Scientist: The target is the ArnR1-like winged helix-turn-helix domain-containing protein from a Thermoprotei archaeon.

Target sequence: MFMGNKVEESYKRFERYRALTYRFFRAYGALNILMLLELLGPASLLSEVARYTKGGAGLRLLEELGLVKRFKADRTEVVMLTDKGSRVARLLIQACDVILEGDRDG

Starting minibinder: MNVEDLDDDEFEEFAYKQSEILRKALKSIKYKDKEHRKRAKGFIKVLKNFQRRRKPGEALNLYEFVLAVIEWALRNGYDLPEELQKLLQ

Predicted complex (target, then binder):
Amino acid sequence: MFMGNKVEESYKRFERYRALTYRFFRAYGALNILMLLELLGPASLLSEVARYTKGGAGLRLLEELGLVKRFKADRTEVVMLTDKGSRVARLLIQACDVILEGDRDG
Amino acid sequence: MNVEDLDDDEFEEFAYKQSEILRKALKSIKYKDKEHRKRAKGFIKVLKNFQRRRKPGEALNLYEFVLAVIEWALRNGYDLPEELQKLLQ
């Protein structure tokens, strides 16, 4: 068993996360939409979140990552979290809550 | 029987039946929050749009939307028919 292999595997794993940081966590509109969808409930009309979409780029990224699903019912467009999207959104909200923690719960 | 055991035609009929039960339930709720009433009106509109056109191939989208709306209603403390609540299990 080589001790250096664990360090190398840690850096390999980090590089995957680092790539995600550039693609996803810099996409502030996508993060906002994802968290908003979870806070509103797992399904929303597009009109309820439209002011945060920045011309649709955030929603397209979320769709590409499998975090949301979009469809139309006649003229009304629906945006829904996938199961993965809900889990990611909850983790993001928890991270935000920790950062914003002012010892409110004691 | 599990929904997963239904063939395509059976699943479509089931999805549309649940959507109608949900639409009627949402219309009967006395909303305590103005924003909840506004959201529910939007959900009702989506359900009606699916039901009116009944376009082939949309049953899965409809069913997933139904589940999401049920979850929203239960999260916010609204009662729904037990038949709908069982779908989340």
């Amino acid at each position: 068993m080589f001790m250096g292999n664990k360090v190398e595997e840690s850096y390999k794993r980090f590089e995957r996360y680092r790539a995600l940081t550039y693609r996803f966590f810099r996409a502030y509109g996508a993060l906002n939409i994802l968290m908003l969808l979870e806070l509103l409930g797992p399904a929303s009309l597009l009109s309820e979140v439209a002011r945060y979409t920045k011309g649709g780029a955030g929603l397209r990224l979320l769709e590409e990552l499998g975090l949301v699903k979009r469809f139309k019912a006649d003229r009304t467009e629906v945006v829904m979290l996938t199961d993965k999207g809900s889990r990611v959104a909850r983790l993001l909200i928890q991270a935000c809550d920790v950062i914003l923690e002012g010892d409110r719960d004691g | 029987m599990n929904v997963e055991d239904l063939d395509d035609d059976e699943f479509e009929e089931f999805a549309y039946k649940q959507s109608e039960i949900l639409r009627k339930a949402l219309k009967s709720i006395k909303y305590k929050d103005k924003e909840h009433r506004k959201r529910a009106k939007g959900f009702i509109k989506v359900l009606k749009n699916f039901q009116r056109r009944r376009k082939p191939g949309e049953a899965l989208n409809l069913y997933e939307f139904v589940l999401a709306v049920i979850e929203w209603a239960l999260r916010n403390g609204y009662d729904l028919p037990e038949e709908l609540q069982k779908l989340l299990q």

Colleague: All structures and binding effects here are computed predictions, with nothing measured.

Scientist: Does F65A in the binder impair binding?

Colleague: Yes, predicted binding is impaired. Phe65, on the binder's third helix, rests against the target's Ala43, Phe71, Val78 and Met80. Alanine reaches only Phe71 and Met80, and the pose shifts, costing the binder's Arg39 its hydrogen bonds to the target backbone. A methyl group is probably too small for this hydrophobic patch, so the starting design remains the incumbent.

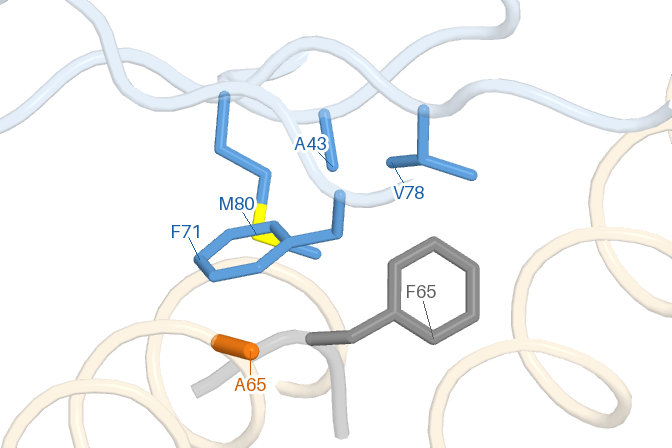
F65A beside target Ala43, Phe71, Val78 and Met80, with the old side chain gray, the new one orange and target residues blue. These views use one predicted model apiece and draw its polar contacts as dashes; a bond that most other predictions lack is treated as absent in the text.

Scientist: With E71Y, would you call it a stronger or weaker binder?

Colleague: Neither; it is predicted to be comparable. Glu71, further along the third helix, lies against the target's Pro42, and tyrosine does the same, while binder Phe65 loses touch with target Phe71. The ring seems to offer no net advantage, and the swap is dropped.

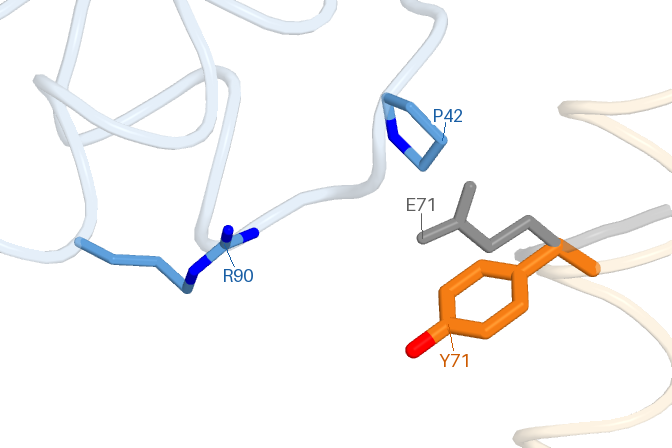
E71Y with target Pro42 and Arg90.

Scientist: Is binding gained or reduced with F43I?

Colleague: Greatly reduced, in the prediction. Phe43, on the binder's second helix, leans on the target's Leu45, whereas isoleucine makes no lasting contact. Binder Val46 also leaves Leu45, and Arg39 loses its hydrogen bond to the backbone of target Ala43. The shorter, branched side chain probably cannot span the gap. Phe43 stays.

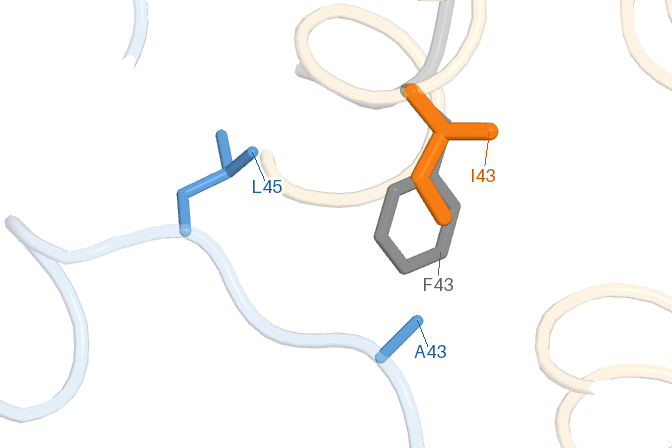
F43I with target Ala43 and Leu45.

Scientist: What happens to affinity with F43W+E58S+N61L+F65L?

Colleague: Predicted affinity falls. Trp43 spreads over the target's Ala43, Ser44, Leu45 and Val78, but the third helix gives up ground. Ser58 loses a marginal contact with target Lys72, Leu61 keeps target Phe71 but cannot hydrogen bond to Lys69 as asparagine does, and Leu65 touches only Met80. No single swap can be blamed, and none is carried forward.

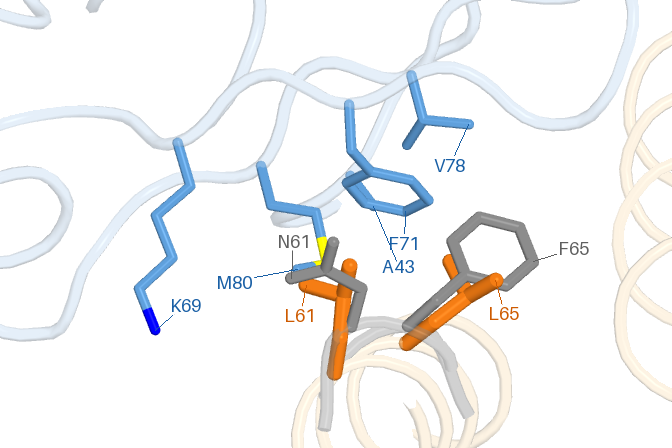
F65L and N61L with target Ala43, Lys69, Phe71, Val78 and Met80.

Scientist: Would A68F bind better or worse than the incumbent?

Colleague: Worse, by prediction. Ala68, on the third helix, sits against the target's Pro42 and Ala43. Phenylalanine keeps Pro42 and trades Ala43 for Met80, while binder Arg39 loses hydrogen bonds to target Ser44 and the Ala43 backbone. The ring may be too bulky for such a close approach, disturbing contacts elsewhere. Alanine stays.

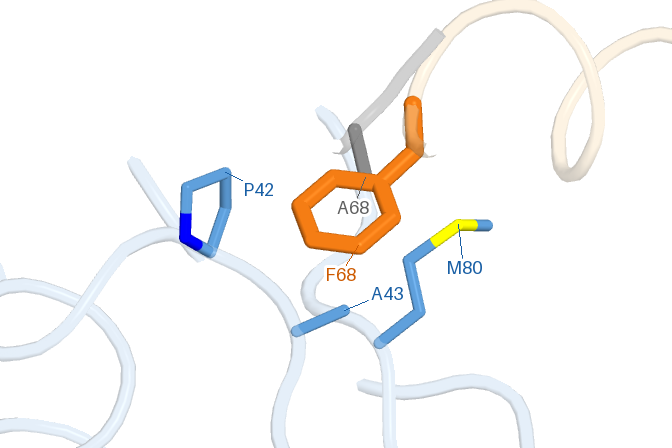
A68F with target Pro42, Ala43 and Met80.

Scientist: Will the target be bound less tightly after N49Q+N61R+A68W+R75Y?

Colleague: Yes, far less tightly in the model, which finds no reliable placement for the binder. In the incumbent, Asn49 hydrogen bonds to the backbone of target Ala73, Asn61 bonds to Lys69, and Arg75 forms a salt bridge with Glu38. Crowding at 68, a positive charge near Lys69 and loss of that bridge are all plausible causes, but they can't be separated. The set is discarded.

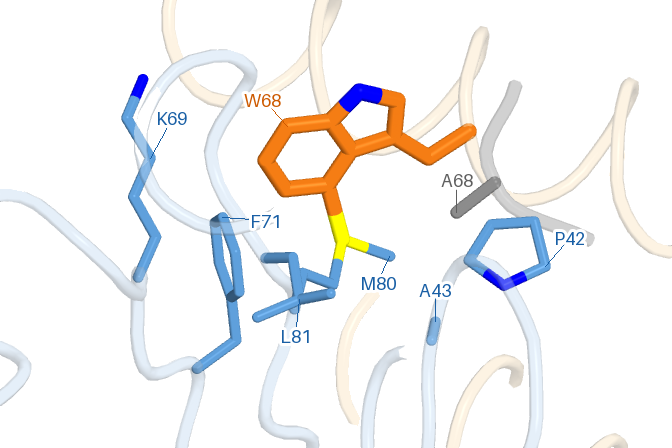
A68W with target Pro42, Ala43, Lys69, Phe71, Met80 and Leu81.

Scientist: Does E71F impair binding?

Colleague: No, predicted binding is left intact. Phenylalanine rests on the target's Pro42 just as glutamate does, and a salt bridge appears between binder Arg53 and target Asp74 without overall benefit. As with tyrosine, the site seems to accept a ring without rewarding it, so Glu71 remains.

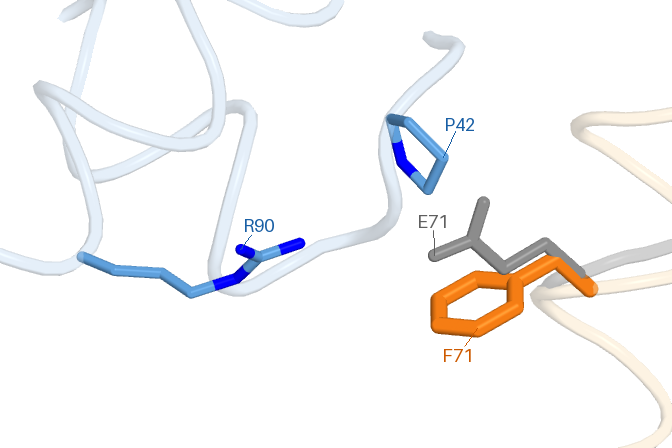
E71F with target Pro42 and Arg90.

Scientist: Does E64L make a stronger or weaker binder?

Colleague: Neither; the prediction is about the same. Glu64, on the third helix, forms a salt bridge with the target's Lys69. Leucine lies against that lysine instead, while binder Phe43 and Val46 slip off target Leu45. Nonpolar contact with the lysine's long stem may make up for the lost charge pair. The incumbent stands.

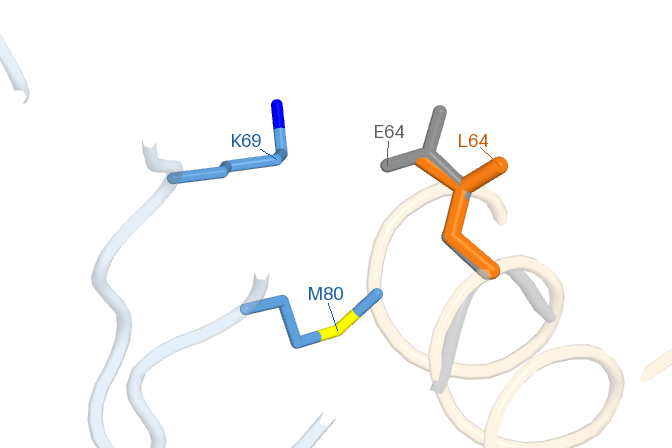
E64L with target Lys69 and Met80.

Scientist: Is binding gained or reduced with N49Q alone?

Colleague: Gained, according to the prediction. Asn49, on the second helix, touches the target's Ala73 and Asp74 and hydrogen bonds to the Ala73 backbone. Glutamine still touches both, but bonds instead to the backbone of target Arg75 and Thr76, and to the Thr76 side chain. Its extra methylene apparently lets the amide reach further into this turn between strands, outweighing a lost salt bridge from binder Arg52 to Asp74. This becomes the incumbent.

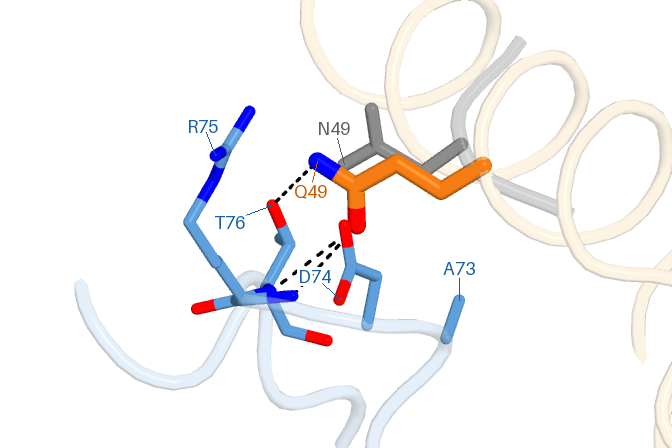
N49Q with target Ala73, Asp74, Arg75 and Thr76.

Scientist: What happens to affinity with F50T+F65L+A68H+R75Y?

Colleague: Predicted affinity falls sharply. Phe50, on the second helix, covers the target's Phe71 and Ala73, while threonine keeps only Phe71. Leu65 trades target Ala43 for Phe71, and His68 adds Met80. Tyr75 has no steady contact, giving up arginine's salt bridge and backbone hydrogen bond to target Glu38. The losses at 50 and 75 are reasonable suspects, though neither is isolated. The N49Q design stays.

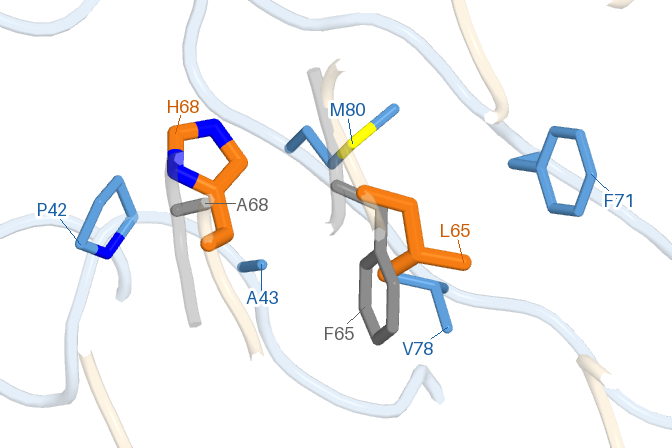
F65L and A68H with target Pro42, Ala43, Phe71, Val78 and Met80.

Scientist: Would R39E+E58K+F65Y+E71Q bind better or worse than the incumbent?

Colleague: Far worse, as modelled, with no trustworthy pose. Arg39, on the second helix, hydrogen bonds to target Ser44 and the backbone of Leu40 and Ala43, and pairs with Glu48. Glutamate cannot donate those bonds and would face a like charge. Tyr65 also brings a hydroxyl to a hydrophobic patch, while the swaps at 58 and 71 alter lighter contacts. The charge reversal at 39 is my suspect, but that is inference. Nothing is kept.

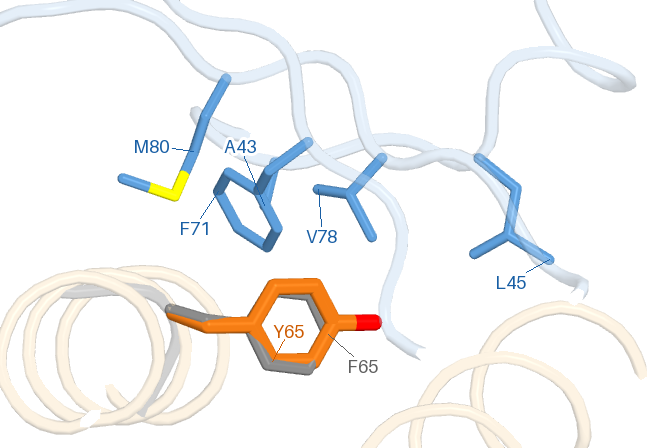
F65Y, laid onto the earlier design's pose, with target Ala43, Leu45, Phe71, Val78 and Met80.

Scientist: Will the target be bound less tightly after R53H+L60D+N61D+E71R?

Colleague: Yes, it is expected to be bound much less tightly. His53 retains arginine's contact with target Asp74, Asp60 stays off the target like the leucine before it, and Asp61 turns the hydrogen bond to Lys69 into a salt bridge. Arg71 leaves target Pro42, and binder Gln49 loses its bond to the Thr76 backbone. These changes hardly explain so large a drop, but the new salt bridge clearly doesn't rescue the set, which is dropped.

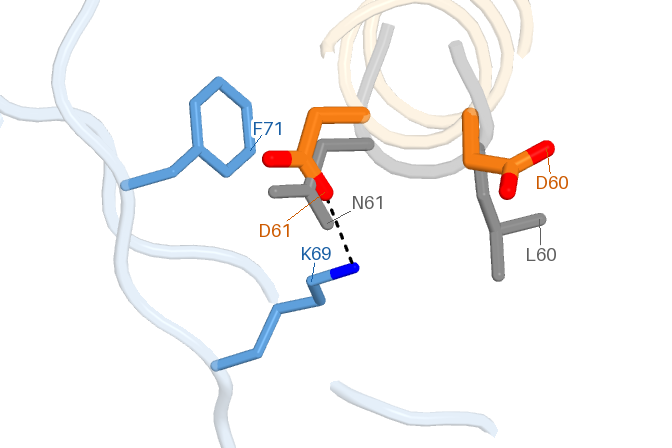
N61D and L60D with target Lys69 and Phe71.

Scientist: Does D7S impair binding?

Colleague: No, binding is predicted to be unaffected. Position 7 lies in a binder loop, where neither aspartate nor serine makes steady contact with the target. The incumbent is unchanged.

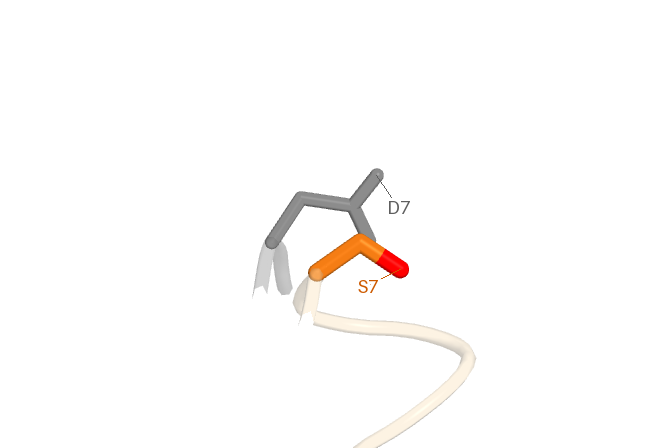
D7S, with no target residue close enough to draw.

Scientist: With Y31F+K32R+L60R+F65L, would you call it a stronger or weaker binder?

Colleague: Stronger, in the prediction. Loop positions 31 and 32 and helix position 60 have no steady target contact before or after. Phe65 touches target Ala43, Val78 and Met80, whereas Leu65 sits on Phe71 and Met80. Binder Arg39 now lies along target Ser44 and Leu45, losing its hydrogen bond to Ser44. The contacts don't readily explain the gain, and since F65L also appears in losing sets, it can't take the credit. All four swaps enter the new incumbent.

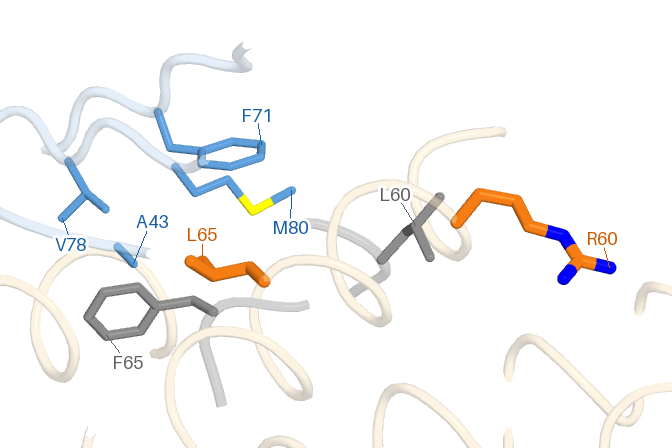
F65L and L60R with target Ala43, Phe71, Val78 and Met80.

Scientist: Is binding gained or reduced with K34P?

Colleague: Predicted binding is greatly reduced. Neither lysine nor proline at 34 holds a target contact, but the position lies early in the helix carrying Arg39. That arginine rearranges, leaving target Leu45 and regaining its bond to Ser44. Proline restricts the backbone and lacks an amide hydrogen, so it may distort this helix, although the contacts alone don't account for the drop. Lys34 stays.

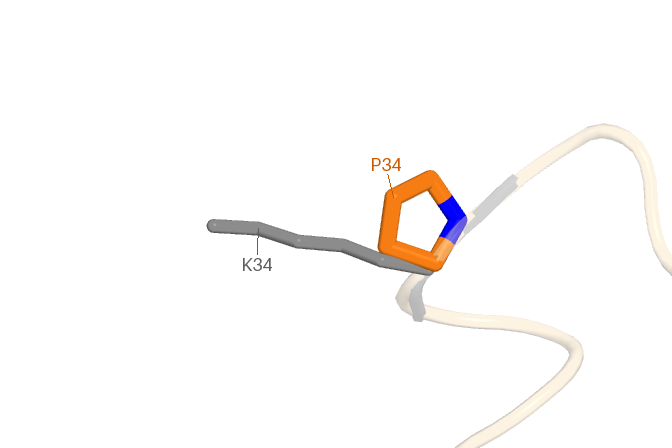
K34P, with the old binder laid onto the new pose and no target residue close enough to draw.

Scientist: What happens to affinity when E64D is introduced?

Colleague: Computed affinity falls. Aspartate keeps both the salt bridge to target Lys69 and the contact with Met80, while binder Arg39 again moves off Leu45. Local contacts don't explain the loss. Aspartate is less comfortable in a helix than glutamate or the leucine tolerated earlier, which may matter more than charge here. Glu64 stays.

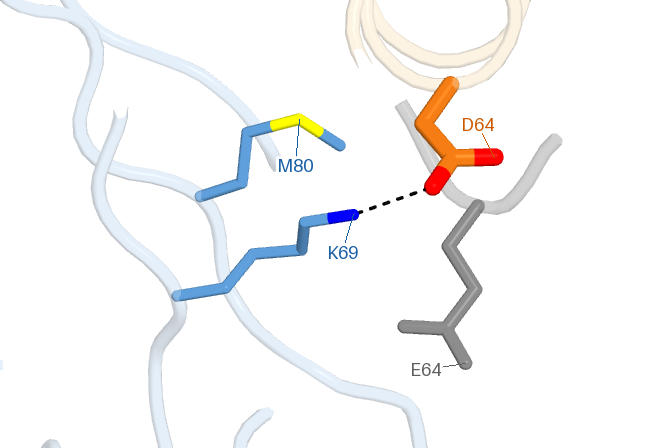
E64D with target Lys69 and Met80.

Scientist: Which design comes out best overall?

Colleague: The one carrying Y31F+K32R+N49Q+L60R+F65L. It is predicted to bind far better than the start, with a confidently modelled interface.

Final sequence: MNVEDLDDDEFEEFAYKQSEILRKALKSIKFRDKEHRKRAKGFIKVLKQFQRRRKPGEARNLYELVLAVIEWALRNGYDLPEELQKLLQ

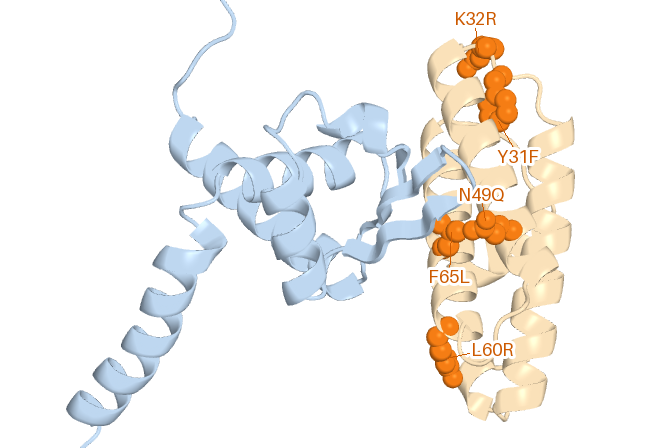
The final complex, with the target pale blue, the binder pale orange and side chains that differ from the start as orange spheres.

Scientist: So what does this target want from a binder?

Colleague: The predictions favor two helices laid over a hydrophobic patch, with polar contacts around it. The binder's Phe43, Val46, Phe50 and Leu65 cover the target's Ala43, Phe71, Val78 and Met80. Position 43 does better with phenylalanine than isoleucine, 65 seems to need a sizeable nonpolar side chain, and 68 is best left small against target Pro42.

Glutamine at 49 is the only swap predicted to help by itself, and in the final model it bonds to the backbone of target Lys72, so reach may matter more than a particular partner. The best design also keeps Arg39 by target Glu48 and the nearby backbone, Arg75 by target Glu38, and Asn61 and Glu64 by target Lys69, though positions 39, 61 and 75 change only in groups. Binder position 71 accepts aromatic rings and 64 accepts leucine, without gain.

The predictions argue against alanine at 65, bulk at 68, aspartate at 64 and proline at 34, and, less certainly, against removing the arginines at 39 and 75.